Student: Which surface of this Martelella nitrate reductase does the miniprotein binder cover?

Target: MSHSFINPLAPRGHNIVNAASSIKEWTRAALSLDDSDIVSVNELACHLPGCPPKEAVILVMSGSGSVRKISIHKAIVDVRACDLCAALEVSQP

Starting binder: GASAARVRVDTIRPVDSDEVVAIVWRFRNFVVLLDVRSPRRAVTIYPASTSARELARILRERDGVPYRAEPAPNARVHKKNVIVVQ

The two are predicted to dock like this:
């Protein structure tokens, strides 16, 4: 076990490409997407007062021409699977 | 030009301002417009044949303000469909 690599001060798990790949996988699984569906993972910065400083915007585009926006108020590298699940849940009694 | 294919994001701005009012993503089958000035950050989808210039004209008709569309200078494409817009 070489967990001396684990350093809470180092942002080693914040590679944006790897994080986005995980987000895409989670999104495809949660929505049962197939090859005709396109998932785009985007990060937007906002500098306005009261605006979240970073927002992950997931665009899910079906082959039929519909689009779904999933917004998570975190940078891409900080998004966790539970954040995605929470963002996808509509009020469920 | 020669490198235009690697940037699949455009911004729409007023002709006389650098304020971004919309971000336009071009995908294989469709174009997506995000209105970044709206509190709701509304998204609209358009046919893939829709140019960014046509979208600027559509927004002009909506707002009464002349717009221009240009490749997004601050967009970084890290991988297919992984984009950071600063």

Tutor: It covers a sheet face bearing target L44, L59, M61 and V67, the edge strand around V41, and the neighboring helix around A20. Every structure and binding change here is a computed prediction, with no experimental observation behind it.

Student: Binder F27 rests against target S40 and M61. What does F27I do?

Tutor: It is predicted to bind probably worse, so the start remains the working design. The variant has no reliable placement, but isoleucine may cover methionine less well than a flat ring does.

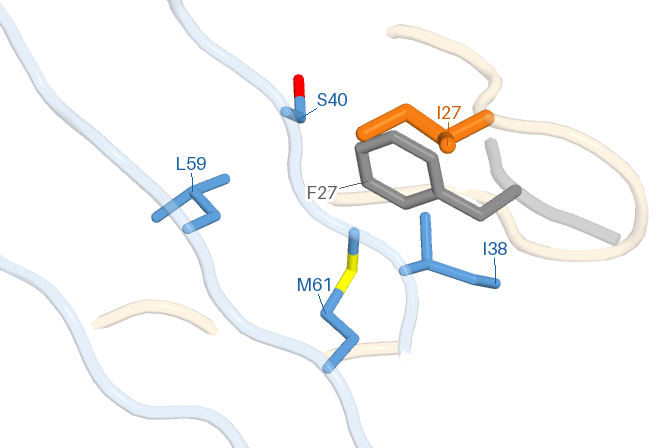
F27I near target S40 and M61, with the old side chain gray, the new one orange and target residues blue. Each close-up shows one of several predicted models, with close polar atoms joined by dashes; the text goes by what most predictions agree on, which may be fewer bonds.

Student: And I45V+V82F? Binder I45 lies along target G65, S66 and V67, while V82 meets the target's A20.

Tutor: Predicted binding is worse, and the new contacts are uncertain. Valine may lose reach, or phenylalanine may crowd the helix.

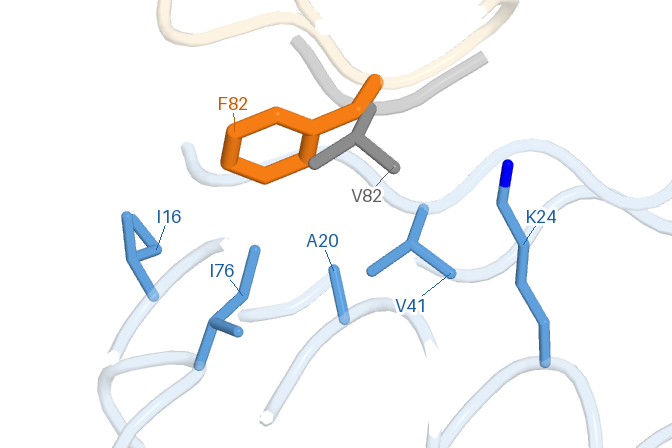
V82F near target A20 and K24.

Student: In V43S+N81Q, V43 starts against target V67 and K69. N81 touches target S40 and pairs backbones with V41.

Tutor: This pair is also expected to bind worse, with no dependable pose. Serine gives up nonpolar surface and glutamine adds length; either could be responsible.

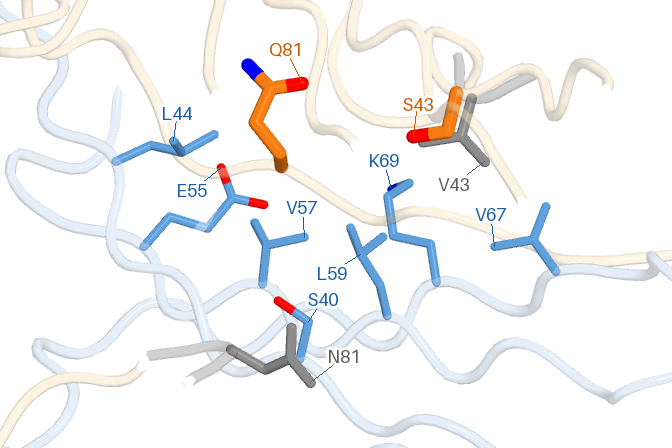
N81Q+V43S overlaid on the earlier pose, near target S40, V67 and K69.

Student: Binder R41 only grazes target K69. How does R41M fare?

Tutor: The prediction is worse binding. Its placement is unresolved, and that faint original contact does not explain the loss.

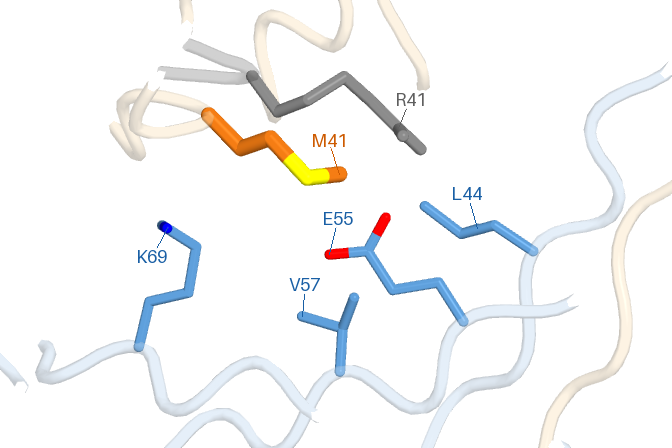
R41M near target E55 and K69.

Student: What about N81A alone, at the residue beside target S40 and V41?

Tutor: It is predicted to bind worse, without a trustworthy pose. Alanine can still make backbone hydrogen bonds, so the asparagine side chain seems to contribute something.

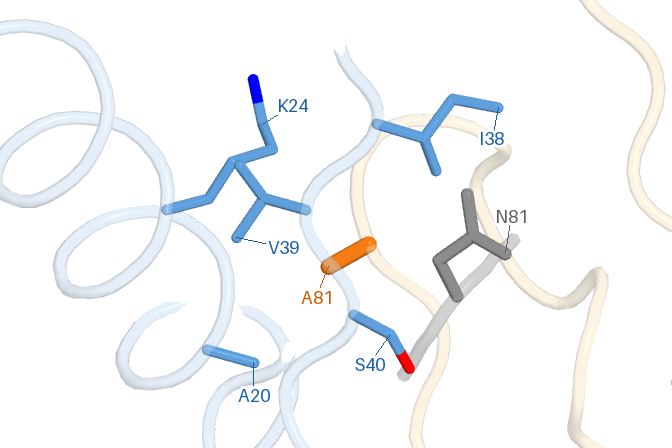
N81A near target K24 and S40.

Student: V43Y puts a ring where valine touches target V67 and K69. What follows?

Tutor: Modelled binding is worse, and the geometry is unclear. Tyrosine may be too bulky, or hold the binder's strand less well than beta-branched valine.

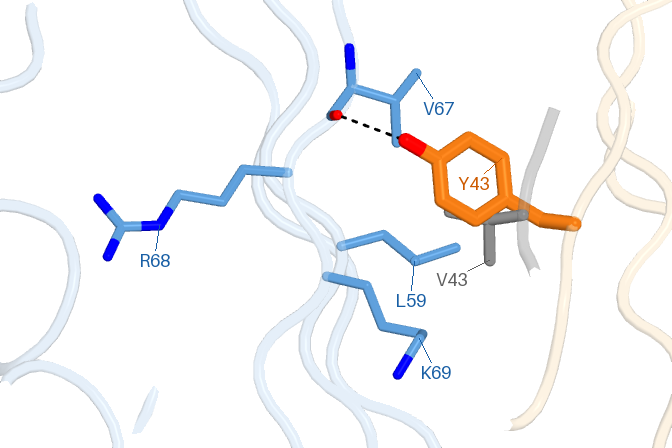
V43Y near target V67 and K69.

Student: V43E+I45F changes both binder residues that flank target V67. How does that go?

Tutor: It too is predicted to bind worse, with no settled pose. Glutamate could in principle pair with target K69, yet every replacement of V43 appears in a losing variant, suggesting that compact nonpolar residues suit this patch.

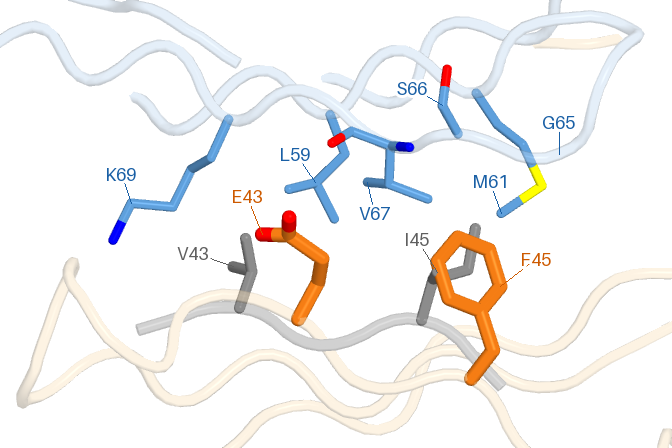
I45F+V43E near target G65, V67 and K69.

Student: Next is P39K+I83T. Binder P39 has no lasting contact, and I83 pairs backbones with target V41 and E43.

Tutor: Predicted binding is far better, and this becomes the working design. The binder shifts: K39 lies against target L48, while T83 touches A20 and hydrogen-bonds to K24 on the target helix. Binder V82 and V84 take over the strand pairing.

Binder W25 switches its hydrogen bond from target N42 to S40, and V7 reaches target I38. Binder F30 and H78 leave target M61 and I16, respectively. Threonine's hydroxyl may favor the new strand alignment, and removing proline may free the loop, but their effects cannot be separated.

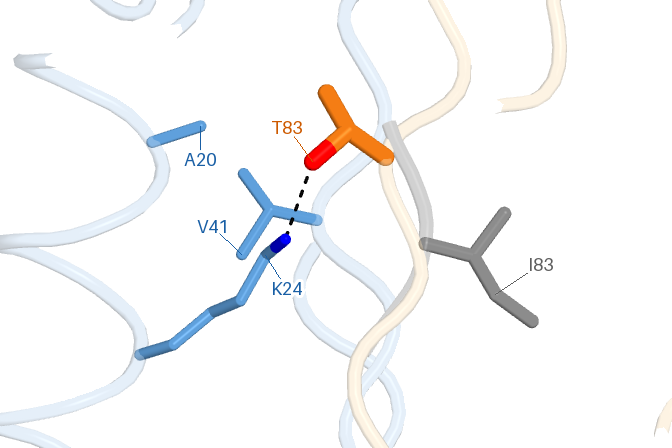
I83T near target A20, K24 and V41, with the old binder overlaid on the new pose.

Student: Now binder R40 hydrogen-bonds through its backbone to target K69, and N81 touches target K24 and bonds to R28. What of R40Y+N81Y?

Tutor: That variant is expected to bind far worse and cannot be placed reliably. Tyrosine may be too large to reproduce asparagine's bond, though R40Y could also contribute.

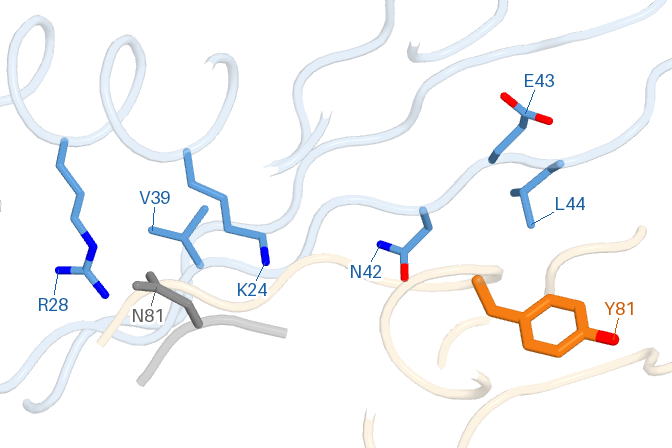
N81Y overlaid on the earlier pose, near target K24 and R28.

Student: Suppose the same N81 mutation comes in A42V+N81Y, where binder A42 has no regular target contact?

Tutor: Again the prediction is far worse binding, with an uncertain pose. The shared mutation casts suspicion on N81Y, although it never appears alone.

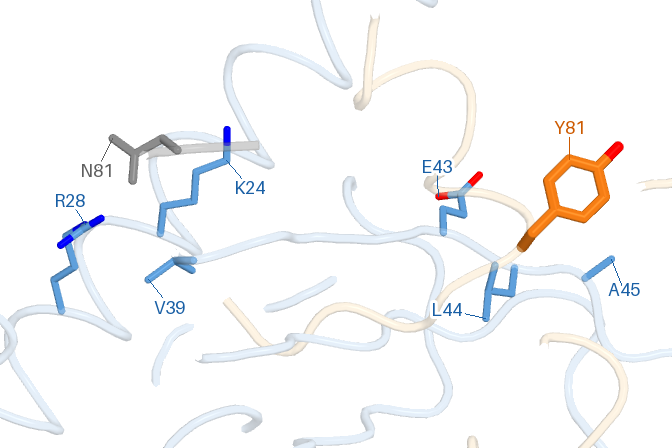
N81Y from this pair, overlaid on the earlier pose near target K24 and R28.

Student: Consider R41L+V84Y. Binder R41 now touches target L44, bonds to the A45 backbone and forms a salt bridge with E55. V84 pairs with target V41 and E43 and touches N42.

Tutor: Computed binding is far worse, and no pose is convincing. Leucine cannot supply arginine's polar bonds, and tyrosine may disturb the paired strand.

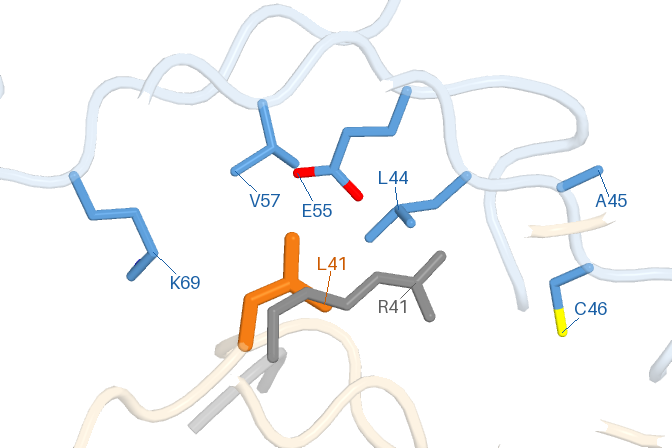
R41L near target L44, A45 and E55.

Student: How about F30H+V82F? Binder F30 sits on target G65. V82 makes backbone bonds to target K24, V39 and V41 and rests on S40.

Tutor: It is predicted to bind far worse, leaving the contacts unknown. Both variants containing V82F lose, which hints at crowding without clearing the histidine.

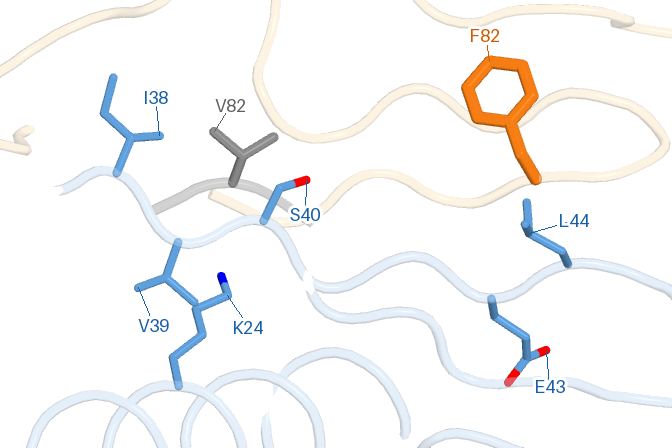
V82F overlaid on the earlier pose, near target K24, V39 and S40.

Student: A56E changes a binder helix residue with no steady target contact. What happens?

Tutor: Predicted binding is far better, so E56 joins the working design. It makes no steady contact either, so contacts do not explain the gain. An effect on the binder's own fold or charge is conceivable.

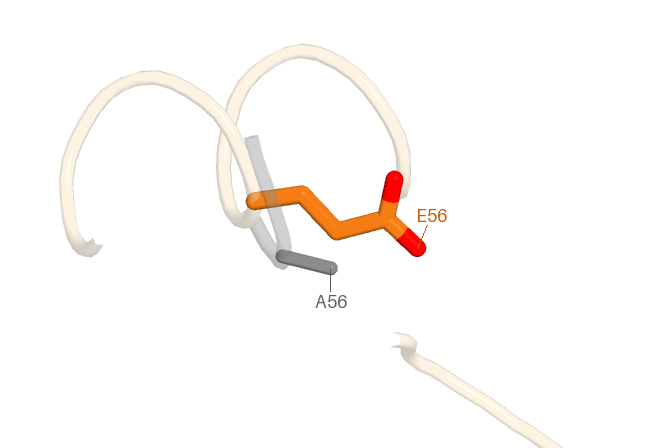
A56E, with no target residue near enough to draw.

Student: Then F30Q+K80N? F30 touches target G65, while K80 leans on target I38 and makes backbone bonds to R28 and V39.

Tutor: This is predicted to bind better, and both mutations carry forward. The old contacts persist, Q30 adds a hydrogen bond to the target's G65 backbone, and N80 adds one to its D35 backbone. Amides plausibly suit these exposed backbone groups, though neither mutation can take the credit alone.

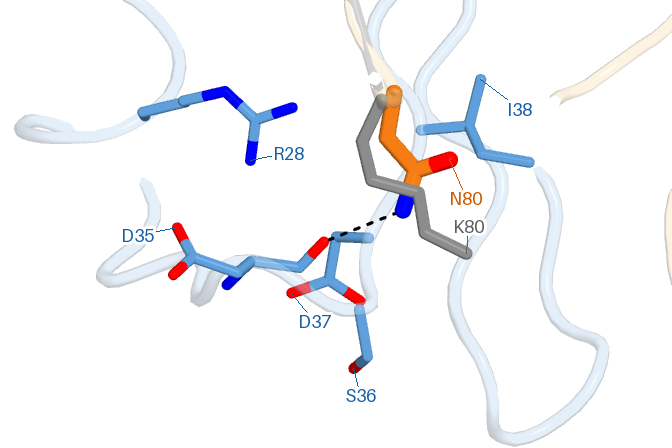
K80N near target R28, D35 and I38.

Student: In L34I+V82I, binder L34 starts against target L59, and V82 lies along target K24, V39, S40 and V41. What is the result?

Tutor: Far worse binding is predicted. I82 keeps valine's contacts, whereas I34 only brushes target L44, V57 and L59. That points tentatively to position 34, where branching nearer the backbone may loosen the fit.

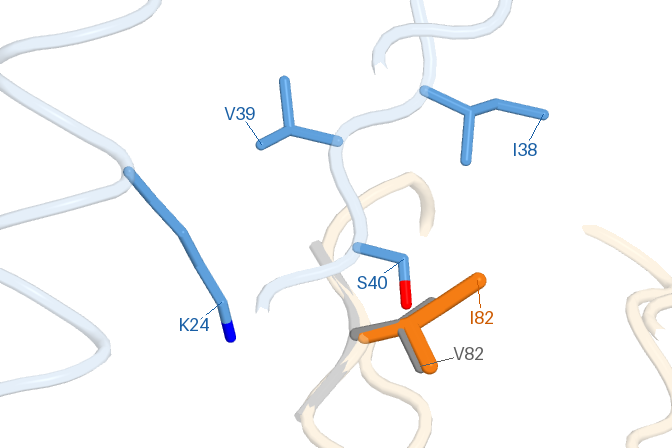
V82I near target K24, V39 and S40.

Student: And R41Y+V82L? R41 engages target L44, A45, E55 and K69, while V82 holds that same edge strand.

Tutor: Modelled binding is far worse, and the binder moves. Y41 lies against target L44, E55 and V57 but loses the salt bridge and hydrogen bonds. L82 loses its backbone bonds and merely skims target N42, E43 and L44. Binder N29 also lets go of target G63, and N80 of target R28 and D35. Nonpolar contact apparently cannot replace this polar network.

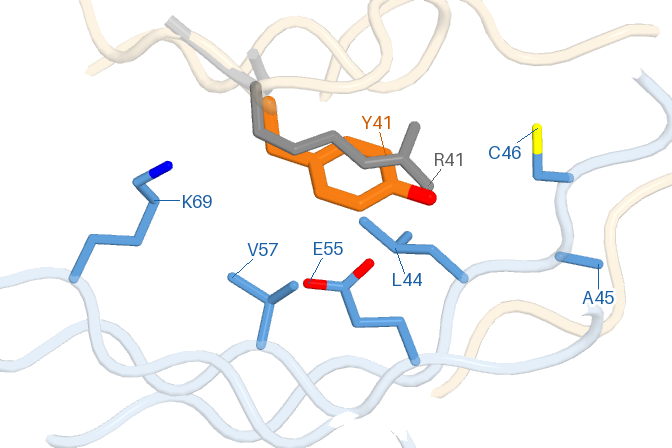
R41Y near target L44, E55 and V57.

Student: What about Q30N+L34R, with Q30 bonded to the target's G65 backbone and L34 against target L59?

Tutor: The pair is expected to bind far worse, with no firm placement. Asparagine may fall short of the backbone, and arginine would bring charge onto a nonpolar patch.

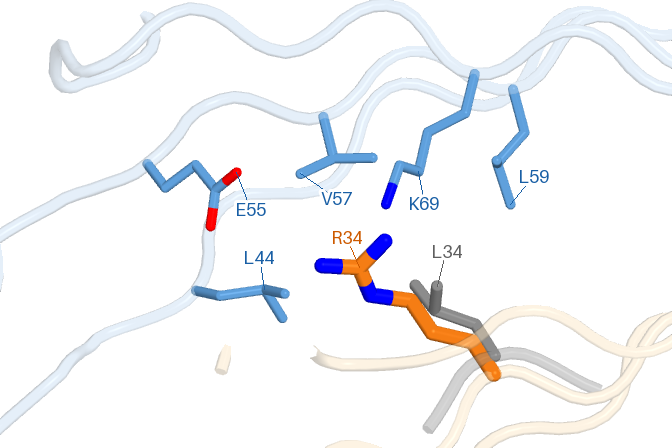
L34R near target L44, V57 and L59.

Student: Which design comes out best overall?

Tutor: The one carrying F30Q+P39K+A56E+K80N+I83T. It is predicted to bind far better than the start, and its modelled interface is confident.

Best binder: GASAARVRVDTIRPVDSDEVVAIVWRFRNQVVLLDVRSKRRAVTIYPASTSARELERILRERDGVPYRAEPAPNARVHKNNVTVVQ

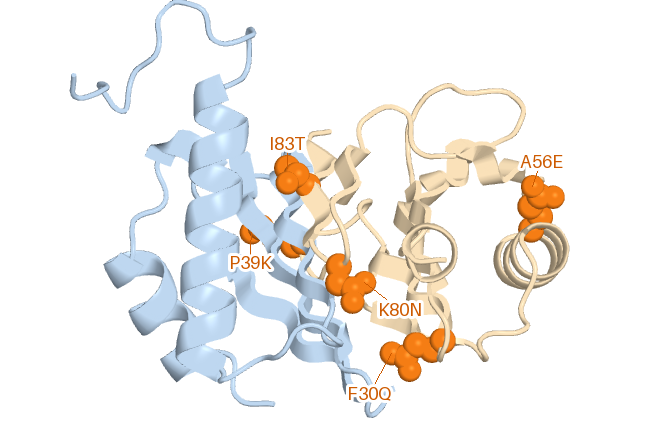
The final complex, with the target pale blue, the binder pale orange and side chains changed from the start as orange spheres.

Student: So what does this target want from a binder?

Tutor: The predictions favor a strand paired with target V39, V41 and E43 through binder positions 80, 82, 84 and 86, with valines at 82 and 84. Small polar N81 and T83 face the target helix, bonding to R28 and K24.

Over target L59, M61 and V67, they favor aromatic W25 and F27 alongside aliphatic V32, L34, V43 and I45. At the rim, binder R41 pairs with target E55, K39 reaches target L48, and the amides of Q30 and N80 bond to target backbone. E56 is favored for reasons the contacts leave open.

They argue against replacing R41 or V43, enlarging N81 or V82, and changing L34, although the evidence on enlargement and on L34 comes entirely from paired mutations.